# Changing a minibinder at the strand edge of a YopX protein

The surface covered by this 68-residue minibinder centred on an exposed strand of its target, a YopX domain-containing protein from Bacillaceae. The binder's third strand paired with that edge, while other binder residues reached a charged helical region and a neighbouring, more polar patch.

Target sequence: MANYESRMRTSYFNVKDEDAFLNEINELELDADIEKTDHGFILLGSDFTYGSQEQLDENGDYIGEKEVSVFTIIQNHLKEGEIVLVNSIGYEKMKYLHGTSFIITPKVVLSVCAEEAVKEKAVELGLLTKDQADNLECIL

Starting binder: SPMEEAFALLPPPQRAVAEKIARLAEEEAGDDPLEIVAEKVSENDVPTVRIVVRRNGEVTLTALIRIN

Predicted starting complex, target first:
Amino acid sequence: MANYESRMRTSYFNVKDEDAFLNEINELELDADIEKTDHGFILLGSDFTYGSQEQLDENGDYIGEKEVSVFTIIQNHLKEGEIVLVNSIGYEKMKYLHGTSFIITPKVVLSVCAEEAVKEKAVELGLLTKDQADNLECIL
Amino acid sequence: SPMEEAFALLPPPQRAVAEKIARLAEEEAGDDPLEIVAEKVSENDVPTVRIVVRRNGEVTLTALIRIN
């Protein structure tokens, strides 16, 4: 019974060589649509942190799938100084909900869970004790 | 330390980011249980340092920082 779903999308971003980016990213099976707009590229879909690429042996025979980091491909093609925001949510109906955000630069991918970030801020501000934060959950 | 060894793989600009992540995590945790794990990994064959910060057992931040 697989009830978990996700939605993920990027901000708009520009790349150094559009054809090179599309050639590399289109070799993957992704749970994402890739759109080029007047404001740059955007990816949107389900969980596309990784895509898959068919692996063949020296005889051309299928031997499996390789996971390929989509964020690393984006990093390879980003113009200098470009930054991408990625928002992701995951849910299992109304039983389980969570959100994660990413920042991608040419050298760094940073990931932060939204619930933990707000709990940390609330404890810092004195709105919650540590014990209250540890016991506060959005699950059924 | 394994964390310091991993950070040493990074060029100075990236190393400064890694060290700031660790320093800020320590300041924010105060007396909370804190675990910072840094290890060399490969992302699409790109040498990378992955930093995972856990506070009170929960991951609060992950960073992937390129070695090159």

All structures and all shifts in binding described here came from computation, not from measurement. Each round altered the best design so far, called the reference, and was compared with it.

## Round 1: T62->N

The change T62->N left the prediction level with the reference, and threonine stayed. Both residues, in the binder's third strand, formed the same backbone hydrogen bond with target S111. Strands pair through their main chains, which probably explains why the side chain could be exchanged.

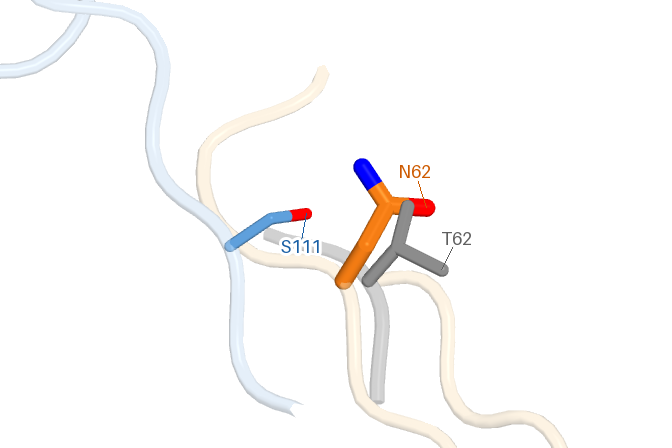
Binder T62->N beside target S111, with the old side chain in gray, the new one in orange and the target in blue. Dashes in these pictures mark polar contacts in a single prediction; the description keeps to bonds found in a majority of the models.

## Round 2: R55->L

With R55->L, the design came out neither ahead nor behind in the prediction, so arginine remained. In the binder's second strand, R55 had made a salt bridge with target E120. Leucine packed against that same glutamate, and this may have offset the lost charge pair.

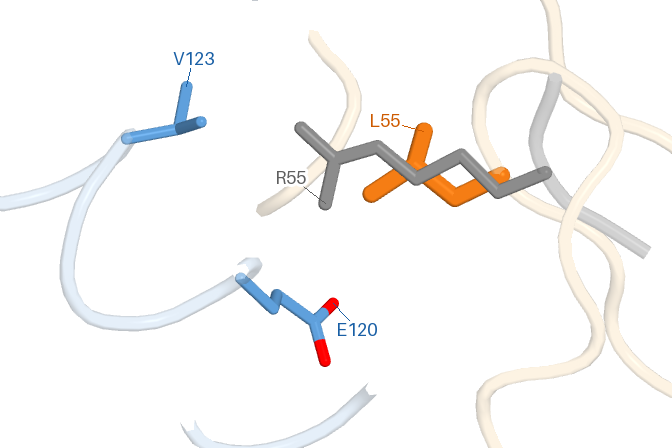
Binder R55->L with target E120 and V123.

## Round 3: E43->D

E43->D came out behind in the prediction and was dropped. The glutamate, in the binder's first strand, had only brushed target Y50, S69 and T72. Aspartate has the same charge and a shorter reach, but the variant yielded no reliable pose, so the cause remained unclear.

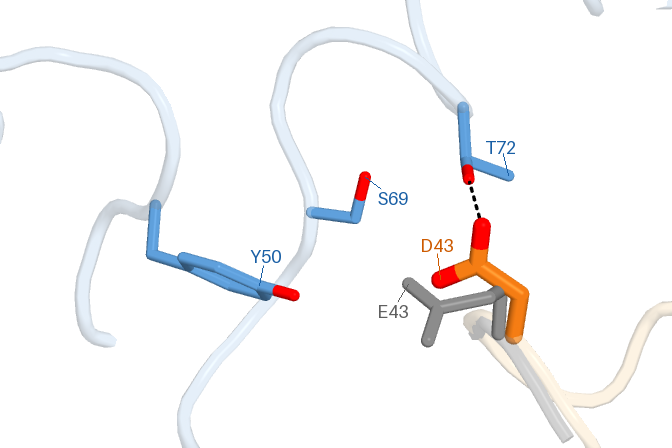
Binder E43->D near target Y50, S69 and T72.

## Round 4: Q14->L

The prediction stayed about even after Q14->L, which was not kept. From the binder's second helix, glutamine and leucine both rested against target K107. Lysine offers a long hydrocarbon stem, and apparently either side chain could lie along it.

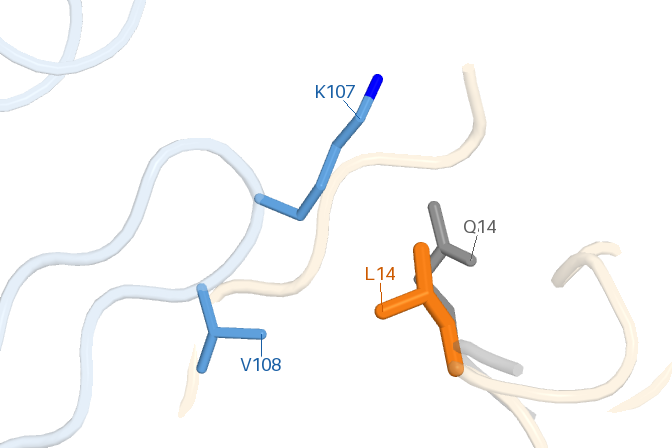
Binder Q14->L with target K107 and V108.

## Round 5: D31->Q

D31->Q made no real difference to the prediction, and the reference stood. This binder loop aspartate had grazed target K130, while glutamine found no stable contact. So marginal an interaction probably left little to lose.

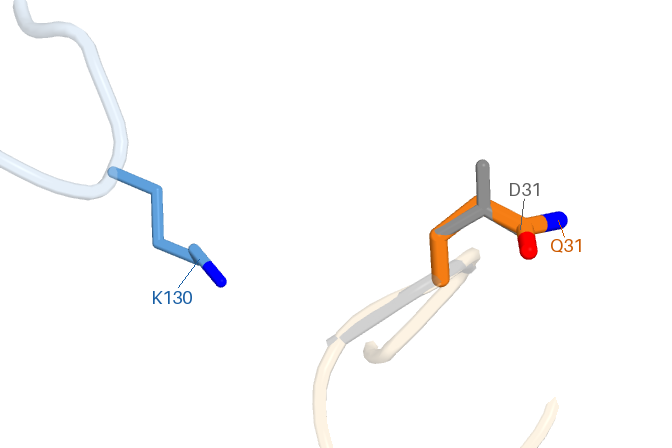
Binder D31->Q near target K130.

## Round 6: A29->Y and E58->R

Together, A29->Y and E58->R came out ahead in the prediction and became the reference. In a binder loop, A29 had scarcely reached target K130, whereas tyrosine packed against target E120 and hydrogen-bonded to it. In the third strand, E58 had sat near target E116, one negative charge beside another. Arginine packed against E116 and formed a salt bridge with it. Turning repulsion into attraction was a plausible source of the gain, but this round could not separate the two changes.

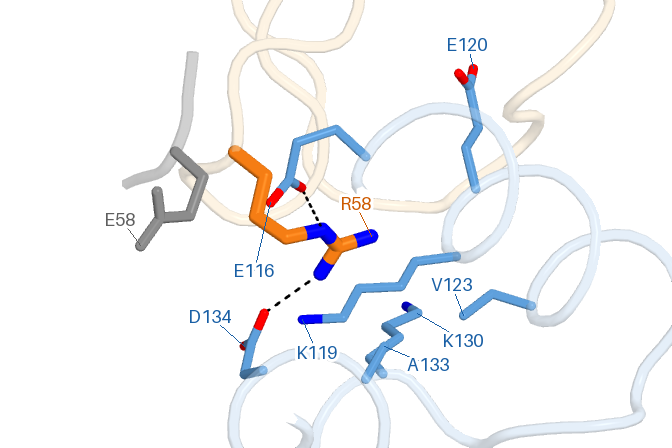
Binder E58->R amid target residues including E116, K119, E120 and D134.

## Round 7: T62->I and N68->H

The pair T62->I and N68->H fell behind in the prediction, and neither was retained. I62 kept the backbone pairing with target S111, and H68, at the binder's C-terminus, kept its backbone hydrogen bond to target K107. Binder R66 even gained a hydrogen bond to the backbone of target T72. These contacts did not explain the setback, nor could it be assigned to either change.

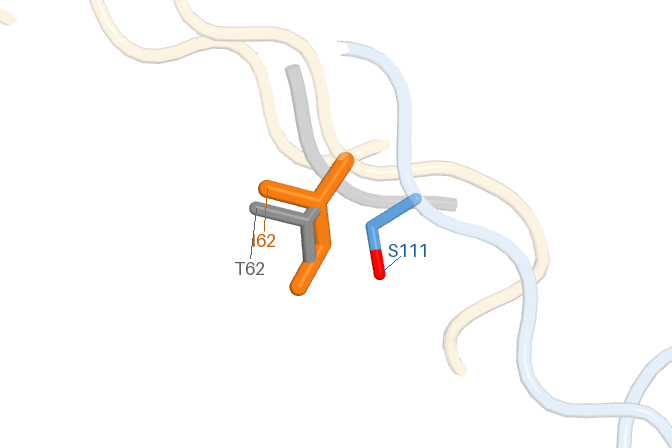
Binder T62->I beside target S111.

## Round 8: D32->S

D32->S put the design far ahead in the prediction, making it the new reference. The binder loop aspartate had packed against target K130 and formed a salt bridge with it. Serine gave that up and hydrogen-bonded to target D134.

Elsewhere, binder E28 gained packing on target E120 and a backbone hydrogen bond to target K130. Binder R66 bonded to the backbone of target T72, while binder R58 lost its packing on target E116. Removing a negative charge near D134 may have let the loop settle better, outweighing the lost salt bridge.

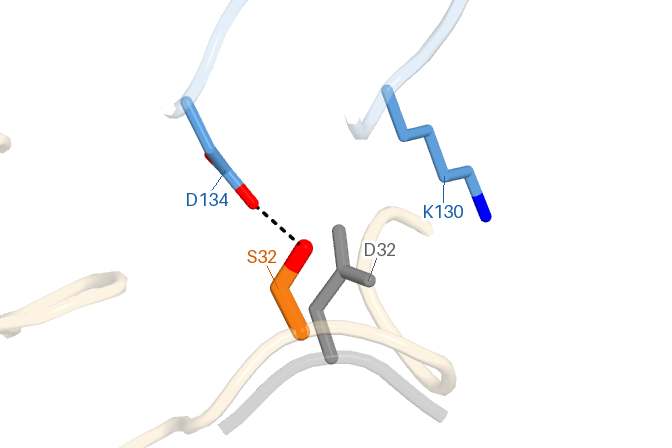
Binder D32->S with target K130 and D134, the old binder overlaid on the new pose.

## Round 9: N44->W

N44->W landed far behind in the prediction and was discarded. The binder loop asparagine had nestled against target V68, S69 and T72, hydrogen-bonding to the backbone of S69. Tryptophan lay against target Y50, E67 and S69 instead. That backbone bond vanished, as did one between binder E43 and target Y50.

New hydrogen bonds from binder Y29 to target E120 and from binder N56 to target D134 did not compensate. The bulky ring probably could not fit where the small amide had.

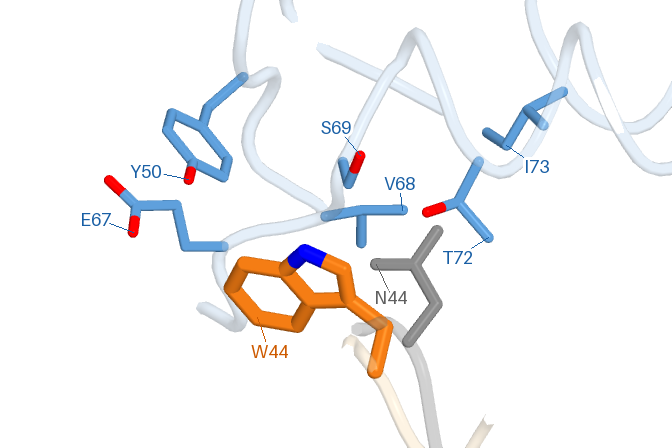
Binder N44->W among target Y50, E67, V68, S69, T72 and I73.

## Round 10: S32->N

After S32->N the prediction held roughly steady, and serine stayed. Asparagine traded the hydrogen bond to target D134 for packing on target K130, while binder Y29 bonded to target E120. The serine's bond therefore seemed dispensable. Both residues are uncharged, which supported the idea that shedding the aspartate's charge had mattered most.

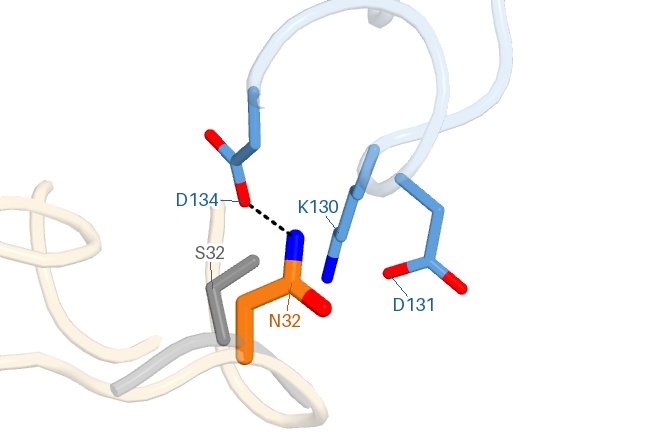
Binder S32->N with target K130, D131 and D134.

## Round 11: T62->H

T62->H finished even with the reference in the prediction and was set aside. The backbone bond to target S111 again survived. Binder R58 gained a salt bridge and a hydrogen bond with target D134, while binder L64 stopped packing on target V109. As in round 1, the side chain at this position appeared to matter little.

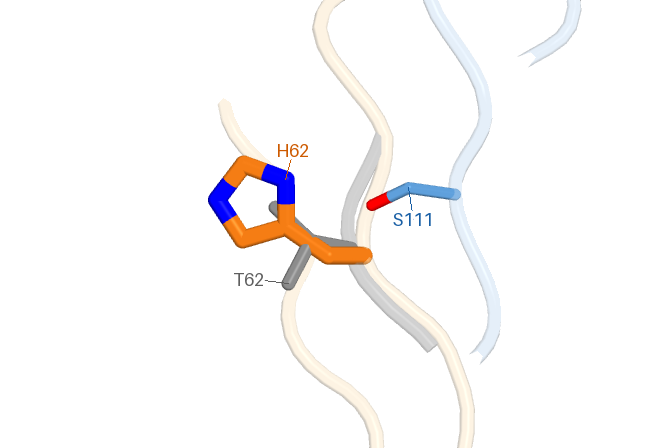
Binder T62->H beside target S111.

## Round 12: L64->I

No clear predicted shift followed L64->I, so leucine remained. In the binder's third strand, leucine had both paired with the backbone of target V109 and packed against that residue. Isoleucine retained only the pairing, which suggested that the main chain supplied most of this position's value.

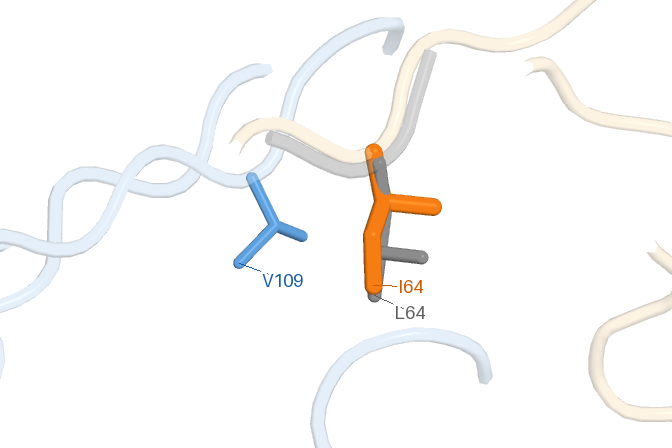
Binder L64->I beside target V109.

## Round 13: N68->Q

N68->Q tied with the reference in the prediction and was not adopted. The binder's last residue kept its backbone hydrogen bond to target K107, and binder N56 picked up a hydrogen bond to target D134. Lengthening the neutral amide gave it no new partner.

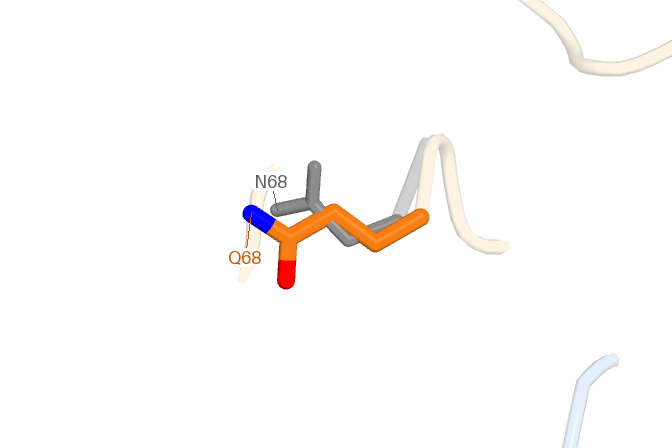
Binder N68->Q, with no target residue near enough to be drawn.

## Round 14: R66->L

With R66->L the design came out behind in the prediction, and arginine was retained. From the binder's third strand, it had hydrogen-bonded to target N76 and the backbone of target T72. Leucine preserved the pairing and packing with target K107 and touched target Q75, but its side chain cannot donate hydrogen bonds, a likely cause of the loss.

Binder E28 also lost its bond to target K130 and sat near the like-charged target E124, and binder L64 lost its packing on target V109. A new salt bridge between binder D45 and target K66 was not enough to compensate.

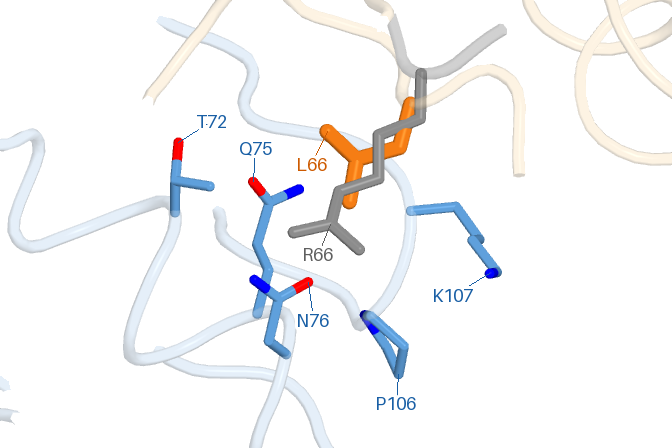
Binder R66->L with target T72, Q75, N76, P106 and K107.

## Round 15: D45->E

The prediction was essentially unmoved by D45->E, which was left out. The binder loop aspartate had been in only faint contact with target K66, and the longer glutamate held no lasting contact. Binder E43 also lost its hydrogen bond to target Y50, without evident cost.

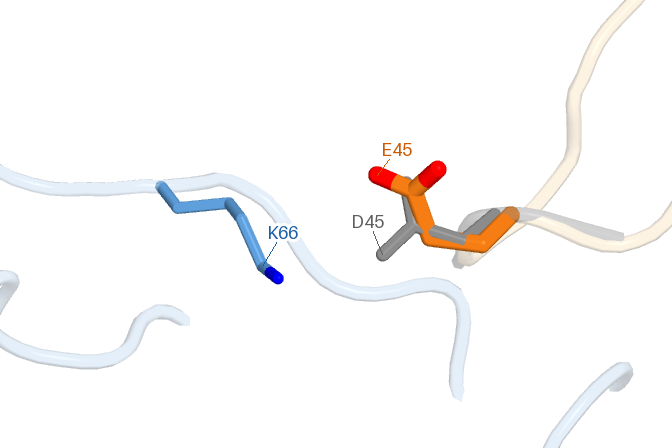
Binder D45->E near target K66.

## Round 16: Y29->A

The reversion Y29->A came out about level in the prediction, and tyrosine stayed. In the reference, this binder loop residue packed on target K130, which alanine hardly reached. Since the ring could go at so little cost, E58->R was the likelier source of the gain in round 6, although position 32 had changed in the meantime.

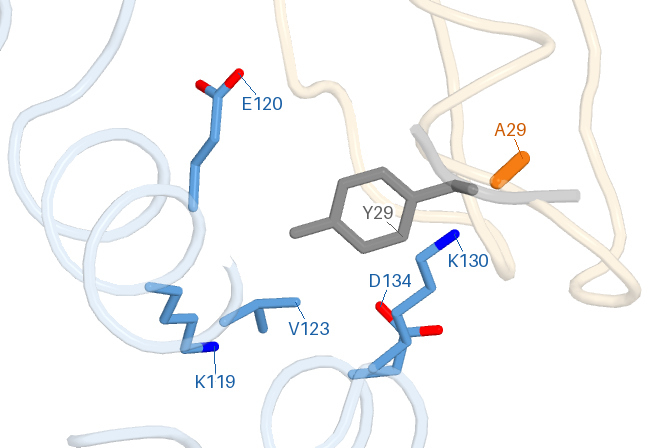
Binder Y29->A with target K119, E120, V123, K130 and D134.

## Round 17: R55->M

R55->M trailed the reference in the prediction and was rejected. Methionine lost the salt bridge with target E120 and made no stable contact in its place. Binder E28 lost its packing on E120 and binder R66 its bond to target T72, although binder Y29 gained a hydrogen bond to E120.

Leucine, tolerated in an earlier reference, had still packed on E120. Staying in touch with that glutamate may thus have mattered more than the charge itself.

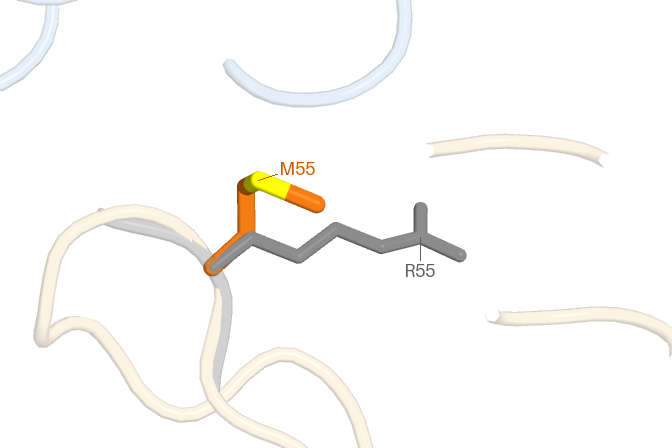
Binder R55->M, with the old binder overlaid on the new pose and no target residue close enough to show.

## Round 18: N68->D

N68->D moved ahead in the prediction and became the reference. Aspartate kept the terminal backbone hydrogen bond to target K107 and added a salt bridge with that lysine. Neutral glutamine had brought no benefit here, so the charge was the probable cause. The gain came even though binder R66 now lay near the like charge of K107 and lost its bond to target T72, and binder E28 lost its packing on target E120.

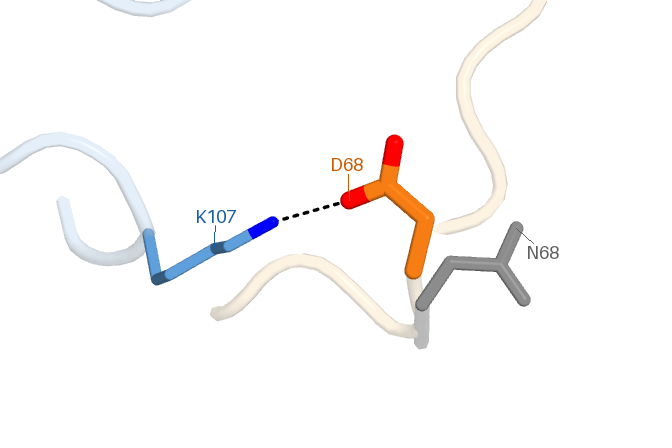
Binder N68->D beside target K107.

## What the predictions favored

The best design carried A29->Y, D32->S, E58->R and N68->D. It came out far ahead of the starting binder in the prediction, with a confidently modelled interface.

Final binder: SPMEEAFALLPPPQRAVAEKIARLAEEEYGDSPLEIVAEKVSENDVPTVRIVVRRNGRVTLTALIRID

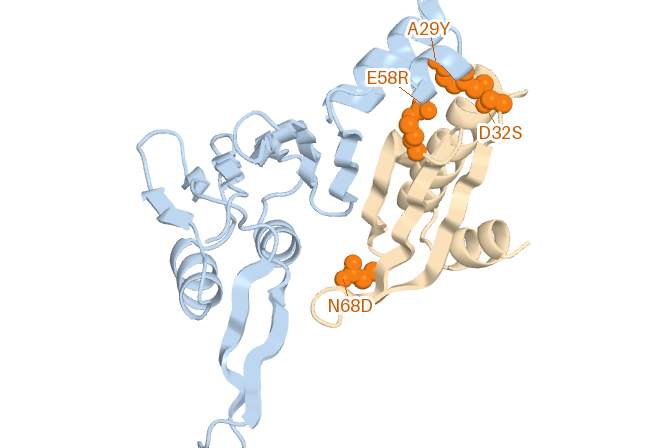
The final complex, with the target in pale blue, the binder in pale orange and the side chains that differ from the start as orange spheres.

The modelled interface rested on binder positions 62, 64 and 66 pairing with the backbones of target S111, V109 and K107. Hydrophobic binder L61 and I65 packed on target L110 and V108, though neither was varied. Binder positions 14, 29, 31, 45, 62 and 64 tolerated the single changes tried.

Around that strand, the predictions favored arginine at binder position 58, facing target E116 and D134, and aspartate at 68, facing target K107. They preferred a small, uncharged polar residue at 32, even though serine had no steady target contact in the final model. They also favored keeping a compact amide at 44 for the backbone of target S69, a long hydrogen-bond donor at 66 for target N76, and a side chain at 55 able to reach target E120.

The predictions argued against aspartate at binder position 32, a bulky ring at 44, leucine at 66, methionine at 55 and probably an acid at 58. For less clear reasons, they also disfavored shortening binder E43 and combining I62 with H68.